# Tuning a minibinder for a DUF5678 protein, mutation by mutation

The target is a DUF5678 domain-containing protein from the TACK group.

Target sequence: MSEILVLFDEYDKNWSWFMEHYEELAERFDGEFVAIYQQRVVDHEKDIGSLMKRIRKKYPLGQVLVEFVSKEKLAFII

Starting binder: MALWVWDDDSSILITQRAGSDGIVLATVLPPSEKYESLARKLRDANYVVSDENGKVIRVYRRVGSDKLTEEEAEEAFQDLVDTVLSR

Backbone model:
């Protein structure tokens, strides 16, 4: 069963923070998914399923940004 | 404004952000074993798919003229979610 969406201004703030810091995050967490809450990385993992199991227990899901970072693929960030 | 779905059964995260010019960027984060089939399914459904790393699927689409209404954004997102999560 899929969980239905929640809209939050905090998610947009986390996205802006992610975009601003992308190169640093890619350098530190290359090849991983990062979870961003309140404009800081609170968890990271190579496997999305494992990461989300932890994140959904700790944080309001609509307020956490999860994204993949890579040194090789900066073209996705606009 | 962002839209958000996590599906426990498939372990897929789907998010969507809408721009002011009617362009929507959606992000699909699948388990690695589902990546290739999902990317193909989305292209077959005529989504504009961009991905170069085998981990993240980015979907771009135009769903309105100048600015999406909340209803238009939700409808577009539901269509994407249905496509991603259907057989």
């Amino acid at each position: 069963m899929s969980e239905i969406l929640v809209l939050f201004d905090e998610y947009d703030k986390n996205w802006s923070w992610f975009m601003e810091h992308y190169e640093e995050l890619a350098e530190r967490f290359d090849g991983e998914f990062v979870a961003i809450y309140q404009q800081r990385v609170v968890d990271h993992e190579k496997d999305i399923g494992s990461l989300m199991k932890r994140i959904r227990k700790k944080y309001p899901l609509g307020q956490v940004l999860v994204e993949f970072v890579s040194k090789e693929k900066l073209a996705f960030i606009i | 404004m962002a839209l958000w779905v996590w599906d426990d059964d498939s372990s897929i995260l789907i998010t969507q952000r809408a721009g002011s010019d009617g362009i929507v960027l959606a992000t699909v984060l699948p388990p690695s074993e589902k990546y290739e089939s999902l990317a193909r399914k989305l292209r077959d459904a005529n989504y504009v798919v961009s991905d170069e790393n085998g981990k993240v699927i980015r979907v771009y689409r135009r769903v309105g003229s100048d600015k999406l209404t909340e209803e238009e954004a939700e409808e577009a997102f539901q269509d994407l979610v249905d496509t991603v999560l259907s057989r």

All structures and effects on binding described here come from computer prediction, not from laboratory measurement.

## 1. Ala2Pro and Pro30Phe

Q: What happens when the starting binder takes Ala2Pro and Pro30Phe?

A: The pair is predicted to stabilize the complex and becomes the current lead. In the binder's N-terminal loop, Ala2 rests only on the target's Tyr11. Pro2 adds packing on target Leu7 and Asp12, plus a backbone hydrogen bond with Leu7, perhaps because its ring stiffens the loop. Phe30, in another loop, only grazes the target, although its neighbors gain contacts. The credit cannot be divided between the mutations.

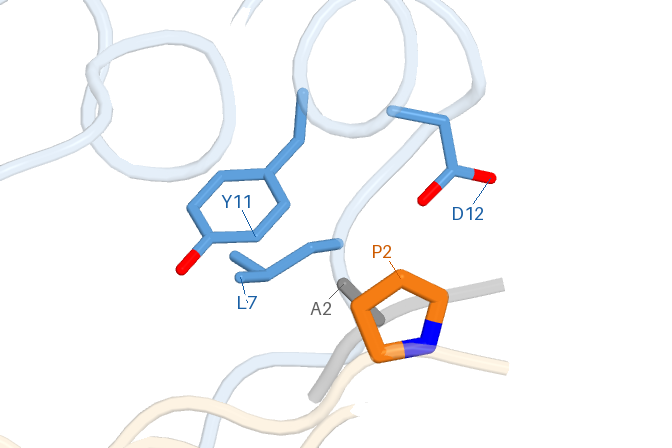
Ala2Pro beside target Leu7, Tyr11 and Asp12, with the old side chain gray, the new one orange and target residues blue. Dashes in these pictures mark polar contacts in a single prediction; the text counts only contacts that most of the models share.

## 2. Ser50His and Arg58Ile

Q: How does the binder fare with Ser50His and Arg58Ile?

A: The calculation strongly disfavors them and finds no reliable binding pose. Arg58, on the binder's fifth strand, forms a salt bridge with target Glu67 that isoleucine cannot make. That loss is a plausible cause, though histidine also adds bulk on the fourth strand, where Ser50 has no lasting target contact.

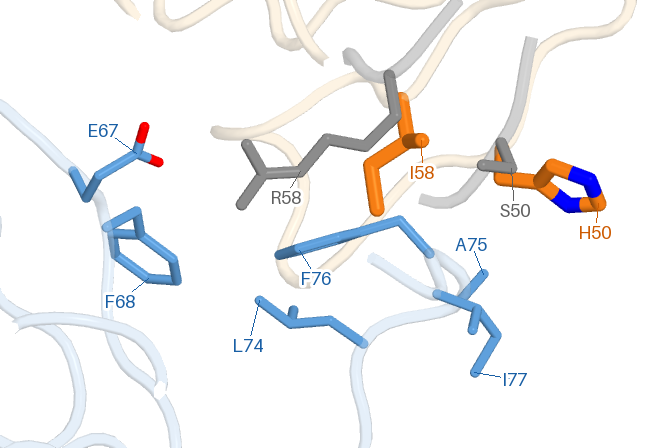
Arg58Ile and Ser50His with target Glu67, Phe68 and Phe76.

## 3. Ser11Asn and Val56Trp

Q: What do Ser11Asn and Val56Trp do?

A: They are predicted to destabilize the complex. On the second strand, Asn11 settles against target Gly49, which serine only brushes. On the fifth, Trp56 extends valine's contact with target Phe68 to Lys73 and Phe76. But binder Trp4 leaves target Met52, Leu29 leaves target Glu67, and Lys55 loses its hydrogen bond to the backbone of target Lys46. The larger side chains may gain local contact at the expense of the overall fit.

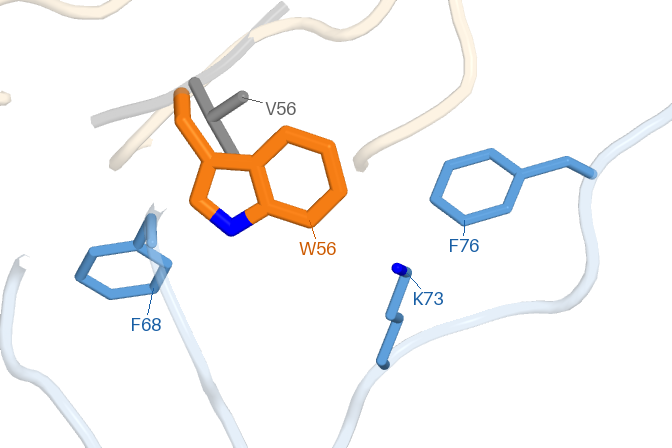
Val56Trp with target Phe68, Lys73 and Phe76.

## 4. Asp51Trp and Val56Phe

Q: What about two aromatic rings, from Asp51Trp and Val56Phe?

A: This design is heavily disfavored by the calculation, with no trustworthy pose. In the current lead, Asp51 on the fourth strand just reaches target Lys73, and Val56 lies against target Phe68. Crowding from either ring is possible but cannot be confirmed.

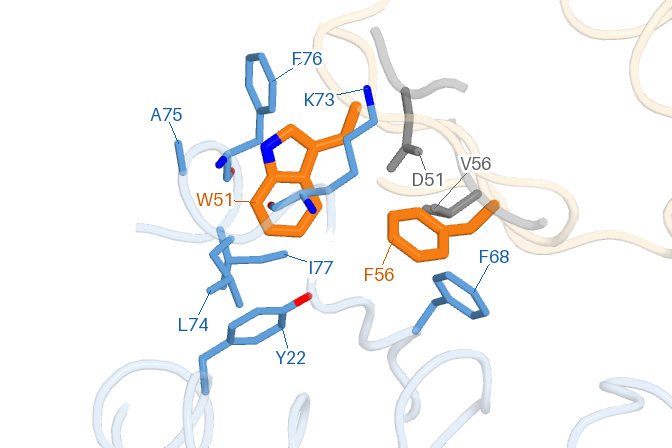
Asp51Trp and Val56Phe, overlaid on the earlier design's pose, near target Phe68 and Lys73.

## 5. Val49Ile and Asp51Glu

Q: Val49Ile and Asp51Glu each add one carbon on the fourth strand. Does it matter?

A: The calculation favors the pair, which becomes the current lead. Glu51 packs against target Lys73 and forms a salt bridge with it, where the shorter aspartate hardly makes contact. Binder Asn53 gives up a hydrogen bond to target Ser70. Neither residue at position 49 holds a target contact, so Glu51 is the more visible explanation, but an indirect contribution from Ile49 remains possible.

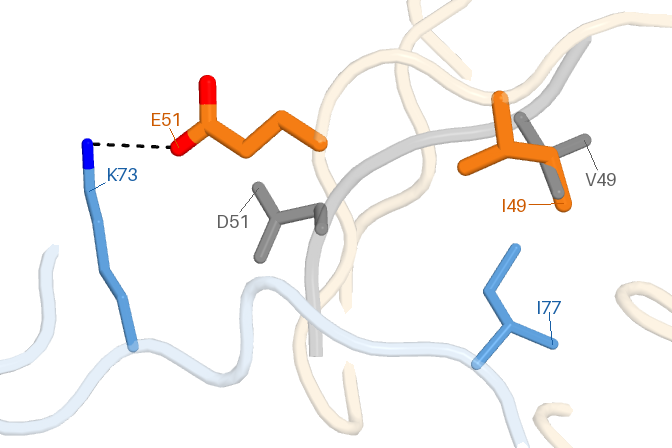
Asp51Glu and Val49Ile near target Lys73 and Ile77, with the old binder overlaid on the new pose.

## 6. Pro31Asn

Q: What does Pro31Asn do on its own?

A: It is predicted to stabilize the complex and joins the current lead. In the loop after the third strand, Pro31 simply leans on target Ile48. Asn31 packs on target Asp47 and hydrogen bonds to both that residue and the Ile48 backbone, while binder Leu13 gains contact with Ile48. The amide probably suits this spot because it offers polar partners that proline lacks.

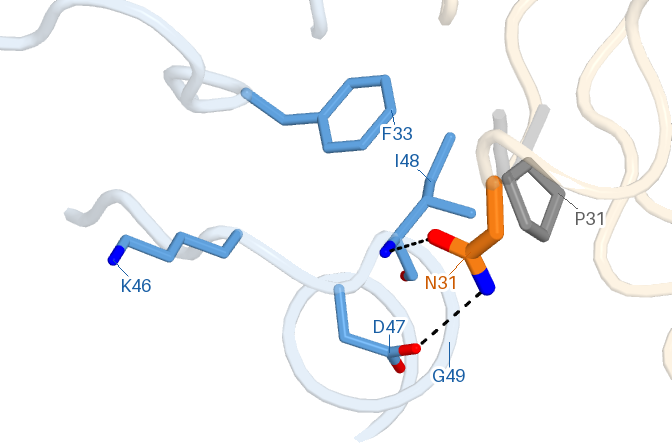
Pro31Asn with target Asp47, Ile48 and Gly49.

## 7. Met1Ile and Arg58Leu

Q: How do Met1Ile and Arg58Leu affect the complex?

A: They are predicted to destabilize it severely, leaving no dependable pose. In the current lead, the binder's terminal Met1 touches target Phe8, while Arg58 pairs with target Glu67 and lies on Ile77. Leucine could supply packing but no charge. Two hydrophobic replacements now point to that salt bridge, though each comes with a second mutation.

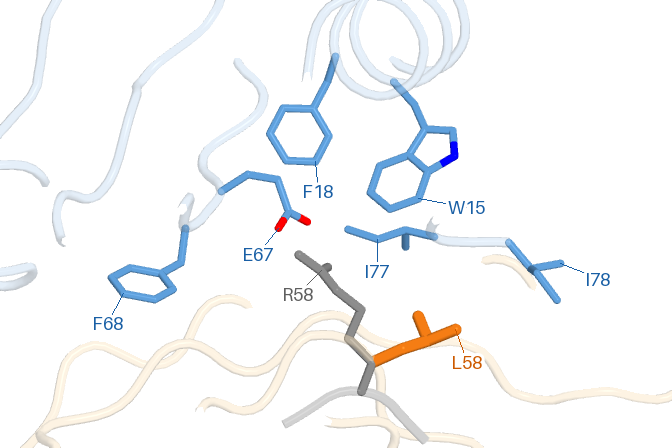
Arg58Leu, overlaid on the earlier design's pose, near target Glu67 and Ile77.

## 8. Arg17Ser and Asn31Pro

Q: What follows from Arg17Ser together with Asn31Pro?

A: The calculation disfavors the combination. On the second strand, Ser17 loses arginine's salt bridge to target Asp12 and its packing on Trp15. Pro31 gives up the hydrogen bonds to target Asp47 and Ile48. Binder Leu13 also leaves Ile48, and binder Asp8 loses its salt bridge to target Arg56. Undoing the gain from design 6 could explain the result without much contribution from position 17.

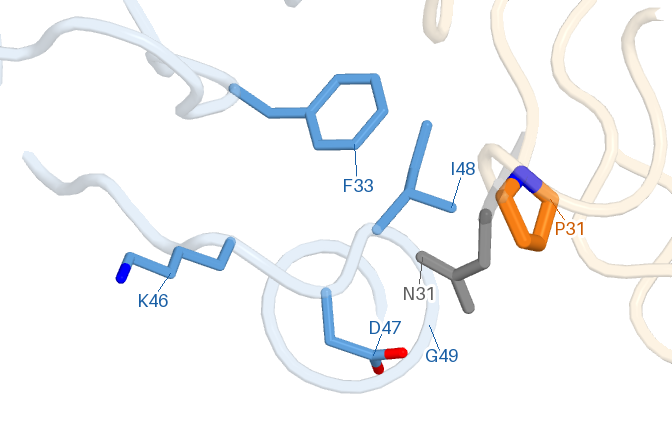
Asn31Pro with target Asp47, Ile48 and Gly49.

## 9. Leu13Ala and Lys55Glu

Q: What is the effect of Leu13Ala and Lys55Glu?

A: A large destabilization is predicted, and the pose becomes uncertain. Leu13, on the second strand, covers target Ile48 and Val66, which alanine is probably too short to do. The loop residue Lys55 lies on target Phe33 and Phe68 and hydrogen bonds to the backbone of Gly31 and Lys46. Glutamate would bring a negative charge toward those backbone oxygens. Either change could be responsible.

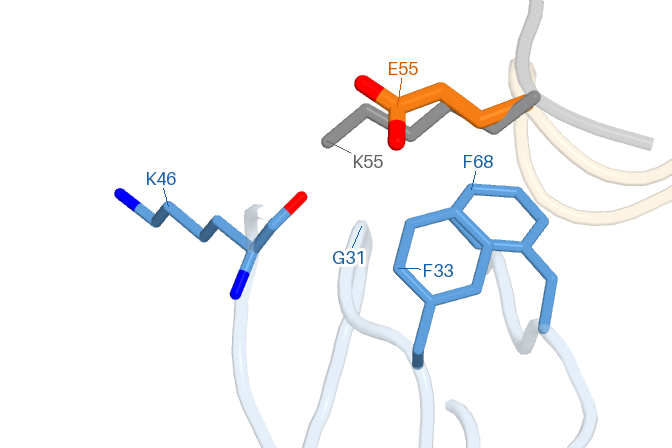
Lys55Glu, overlaid on the earlier design's pose, with target Gly31, Phe33, Lys46 and Phe68.

## 10. Phe30Trp and Lys55Arg

Q: Phe30Trp and Lys55Arg both keep their side chain's chemical class. How do they fare?

A: They are strongly disfavored by the calculation, and the binder shifts on the target. Trp30, like phenylalanine, only skims target Phe33 and Ile48. Arg55 keeps the packing on target Phe33 and Phe68 but loses both hydrogen bonds to the target backbone, and binder Leu29 leaves target Glu67. Extra bulk at either position may displace the binder.

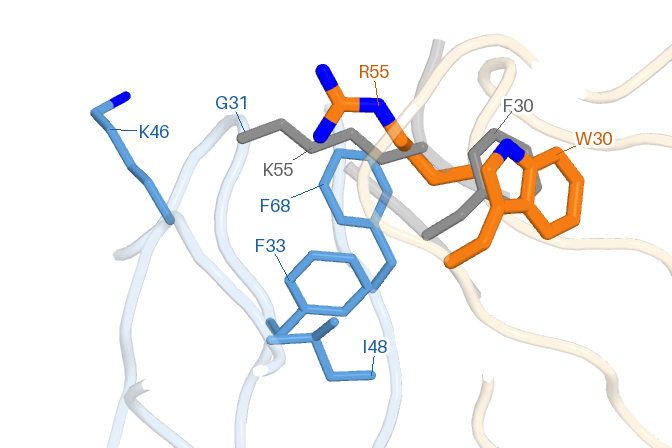
Lys55Arg and Phe30Trp with target Gly31, Phe33, Lys46, Ile48 and Phe68.

## 11. Trp4Glu and Glu52Ala

Q: What happens with Trp4Glu and Glu52Ala?

A: The pair is predicted to stabilize the complex and is carried forward as the current lead. On the first strand, Trp4 packs on target Met52 and Leu61. Glu4 instead lies against target Leu7 and makes a backbone hydrogen bond with Leu5. Binder Trp6 gains packing on target Arg56 and Asp7 gains a hydrogen bond to target Ser2, while the Met1 contact with target Phe8 and the Asp8 salt bridge disappear.

Removing the large ring may let this strand lie better along the target's N-terminal segment. Position 52, on the fourth strand, has no lasting contact before or after, but its share is not isolated.

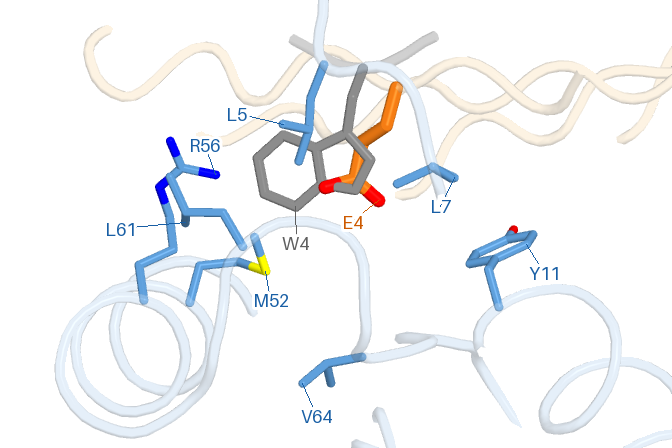
Trp4Glu with target Leu5, Leu7, Met52 and Leu61.

## 12. Asp7Gln and Arg17Gly

Q: How does the binder respond to Asp7Gln and Arg17Gly?

A: The calculation disfavors them sharply and cannot place the binder with confidence. In the current lead, Asp7 on the first strand hydrogen bonds to target Ser2, and Arg17 rests on target Trp15. Glutamine may disturb that bond, and glycine, which tends to weaken strands, may loosen the binder's own sheet.

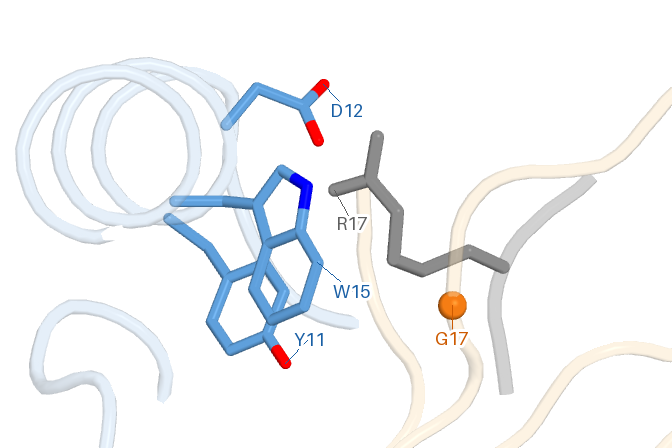
Arg17Gly, overlaid on the earlier design's pose, near target Tyr11, Asp12 and Trp15.

## 13. Pro2Tyr and Val5Pro

Q: What do Pro2Tyr and Val5Pro do at the binder's N-terminus?

A: They are predicted to destabilize the complex greatly, and the pose moves. Tyr2 contacts target Ser2, Glu3 and Ile4, abandoning proline's packing on Leu7 and Tyr11 and its backbone bond with Leu7. Position 5 moves from target Ile4 to Met1, and binder Met1 and Leu3 lose their packing. Proline has no backbone NH and fits poorly within a strand, which may help push the two chains out of alignment.

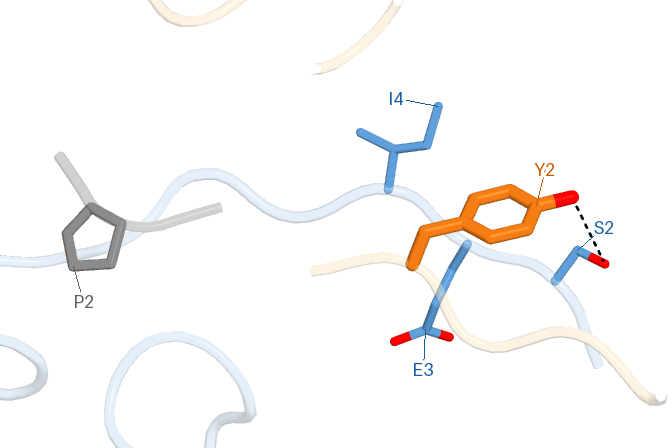
Pro2Tyr with target Ser2, Glu3 and Ile4, with the old binder overlaid on the new pose.

## 14. Glu4Asp and Val5Ala

Q: What if the first strand gets shorter side chains through Glu4Asp and Val5Ala?

A: This is disfavored by the calculation. Asp4 loses the backbone bond to target Leu5 and the packing on Leu7, and only brushes Gly62. Ala5 lets go of target Ile4, and binder Pro2 detaches from target Leu7. A new backbone bond between binder Ala52 and target Ala75 apparently does not compensate. Both new residues favor strands less than those they replace, which could loosen the pairing.

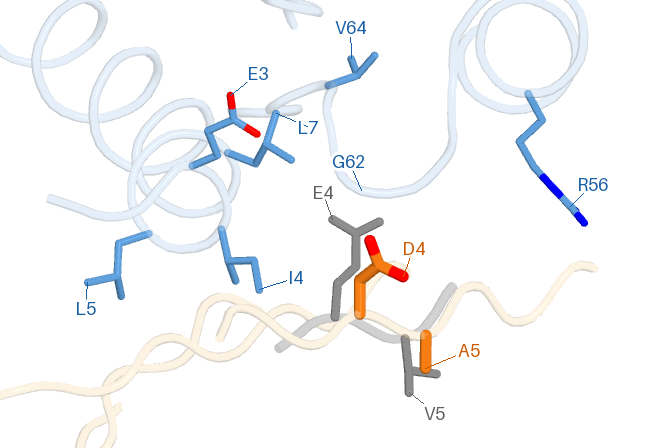
Glu4Asp and Val5Ala with target Ile4, Leu5, Leu7 and Gly62.

## 15. Glu51Asn

Q: What does Glu51Asn change?

A: Predicted stability stays about the same, and Glu51 is kept. By now, Glu51 packs on target Leu74 and no longer shows its Lys73 salt bridge. Asn51 packs on target Leu74 and Ala75 and hydrogen bonds to their backbone. These extra bonds bring no clear gain, and a negative charge seems optional here.

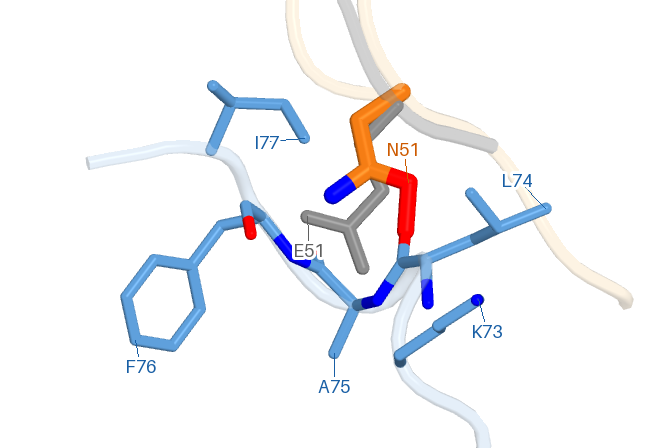
Glu51Asn with target Lys73, Leu74 and Ala75.

## 16. Arg17Tyr and Leu29Ala

Q: How do Arg17Tyr and Leu29Ala play out?

A: The calculation predicts a much less stable complex. Tyr17 keeps the contact with target Trp15 and adds packing and a hydrogen bond with Tyr11. On the third strand, Ala29 still touches target Phe33 and Ile48 but loses leucine's reach to Val66 and Glu67. Binder Asn31 also loses its bond to the Ile48 backbone. An underfilled hydrophobic patch is the likelier cause, though tyrosine is not tested alone.

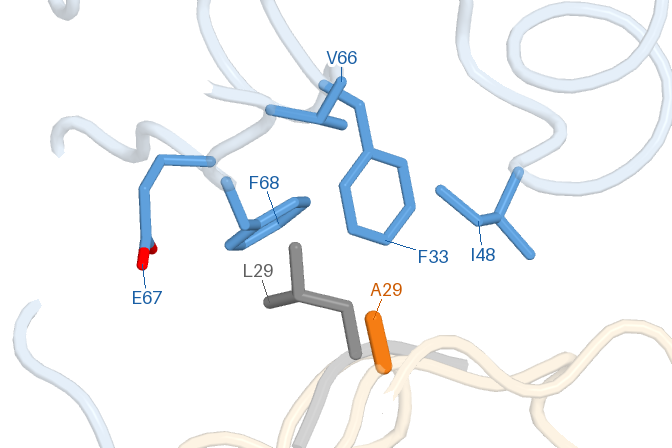
Leu29Ala with target Phe33, Ile48, Val66 and Glu67.

## 17. Leu29Tyr

Q: What happens at the same position with Leu29Tyr?

A: The calculation has no clear preference, so Leu29 stays. Tyr29 keeps the packing on target Phe33 and Glu67 and adds a hydrogen bond to Glu67. It loses target Ile48 and Val66, and binder Leu13 also leaves Ile48. The ring's bulk and new bond may offset the lost packing in a way alanine cannot.

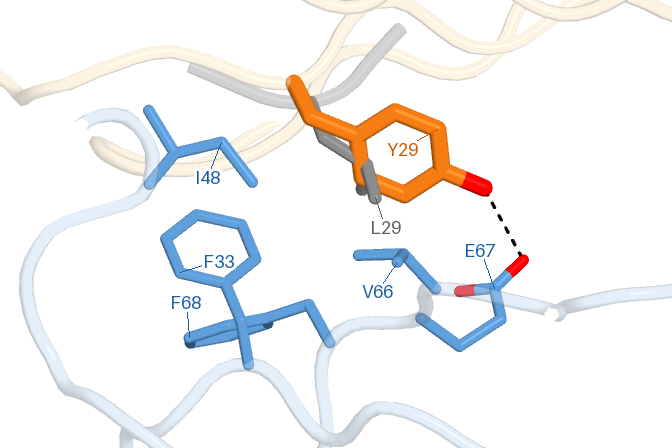
Leu29Tyr with target Phe33, Ile48, Val66 and Glu67.

## 18. Arg17Glu

Q: What does the charge reversal Arg17Glu do?

A: It leaves predicted stability essentially unchanged and is not carried forward. Glu17 gives up the packing on target Trp15 and sits near the like-charged Asp12. The contacts do not explain why this costs so little. Arginine's interactions look dispensable, so the setbacks in designs 8, 12 and 16 more likely reflect the partner mutations or the particular replacement.

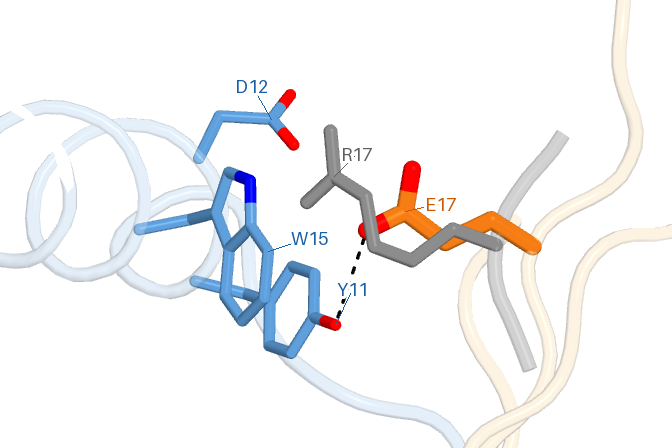
Arg17Glu with target Tyr11, Asp12 and Trp15.

## 19. Lys55Asn

Q: How does Lys55Asn fare?

A: It is neither favored nor disfavored by the calculation, and Lys55 remains. Asn55 keeps the packing on target Phe33 and Phe68 but drops the hydrogen bond to the Lys46 backbone. Elsewhere, binder Glu4 and Leu25 gain contact with target Leu5 and Trp15, respectively. Neither the positive charge nor that bond appears essential.

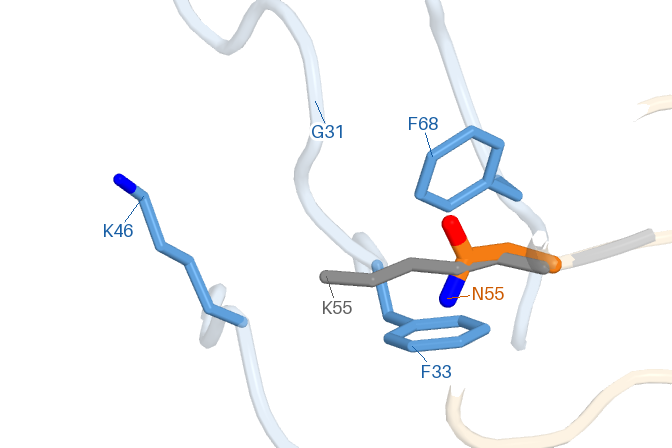
Lys55Asn with target Phe33, Lys46 and Phe68.

## What this target wants from a binder

The best design overall is design 11, which carries Ala2Pro, Trp4Glu, Pro30Phe, Pro31Asn, Val49Ile, Asp51Glu and Glu52Ala. The calculation favors it strongly over the start and models its interface with confidence.

Final binder: MPLEVWDDDSSILITQRAGSDGIVLATVLFNSEKYESLARKLRDANYVISEANGKVIRVYRRVGSDKLTEEEAEEAFQDLVDTVLSR

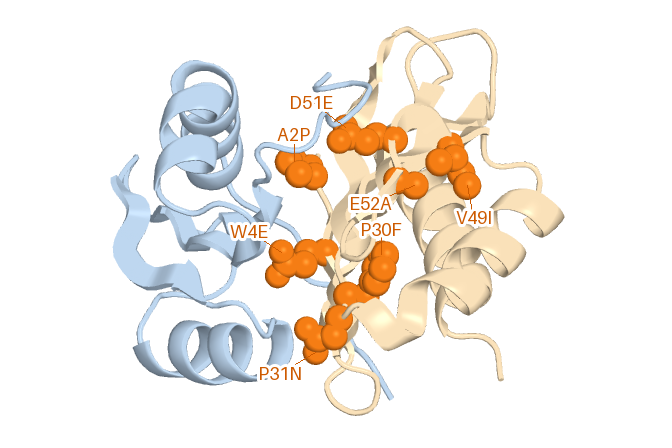
The final complex, with the target pale blue, the binder pale orange and side chains that differ from the start as orange spheres.

The predictions favor a binder whose N-terminal segment runs along the target's own. Binder Pro2 and Glu4 make backbone bonds with target Leu7 and Leu5, Leu3 and Val5 cover target Ile4, and Asp7 bonds to target Ser2.

They also favor substantial hydrophobic side chains over the target's Phe33, Ile48, Met52 and Val66, supplied by binder Trp6, Leu13 and Leu29, with tyrosine acceptable at 29. Compact Val56 and either lysine or asparagine at 55 cover target Phe68. Among polar contacts, binder Asn31 against target Asp47 and Ile48 has the cleanest support, and the salt bridge from binder Arg58 to target Glu67 looks worth keeping. Charge appears negotiable at binder positions 17, 51 and 55.

The warnings come from paired mutations and are less certain. The predictions argue against proline or shortened side chains in the first strand, alanine at 13 or 29, glycine at 17, hydrophobic replacements for Arg58, and added bulk at 30, 55 or 56.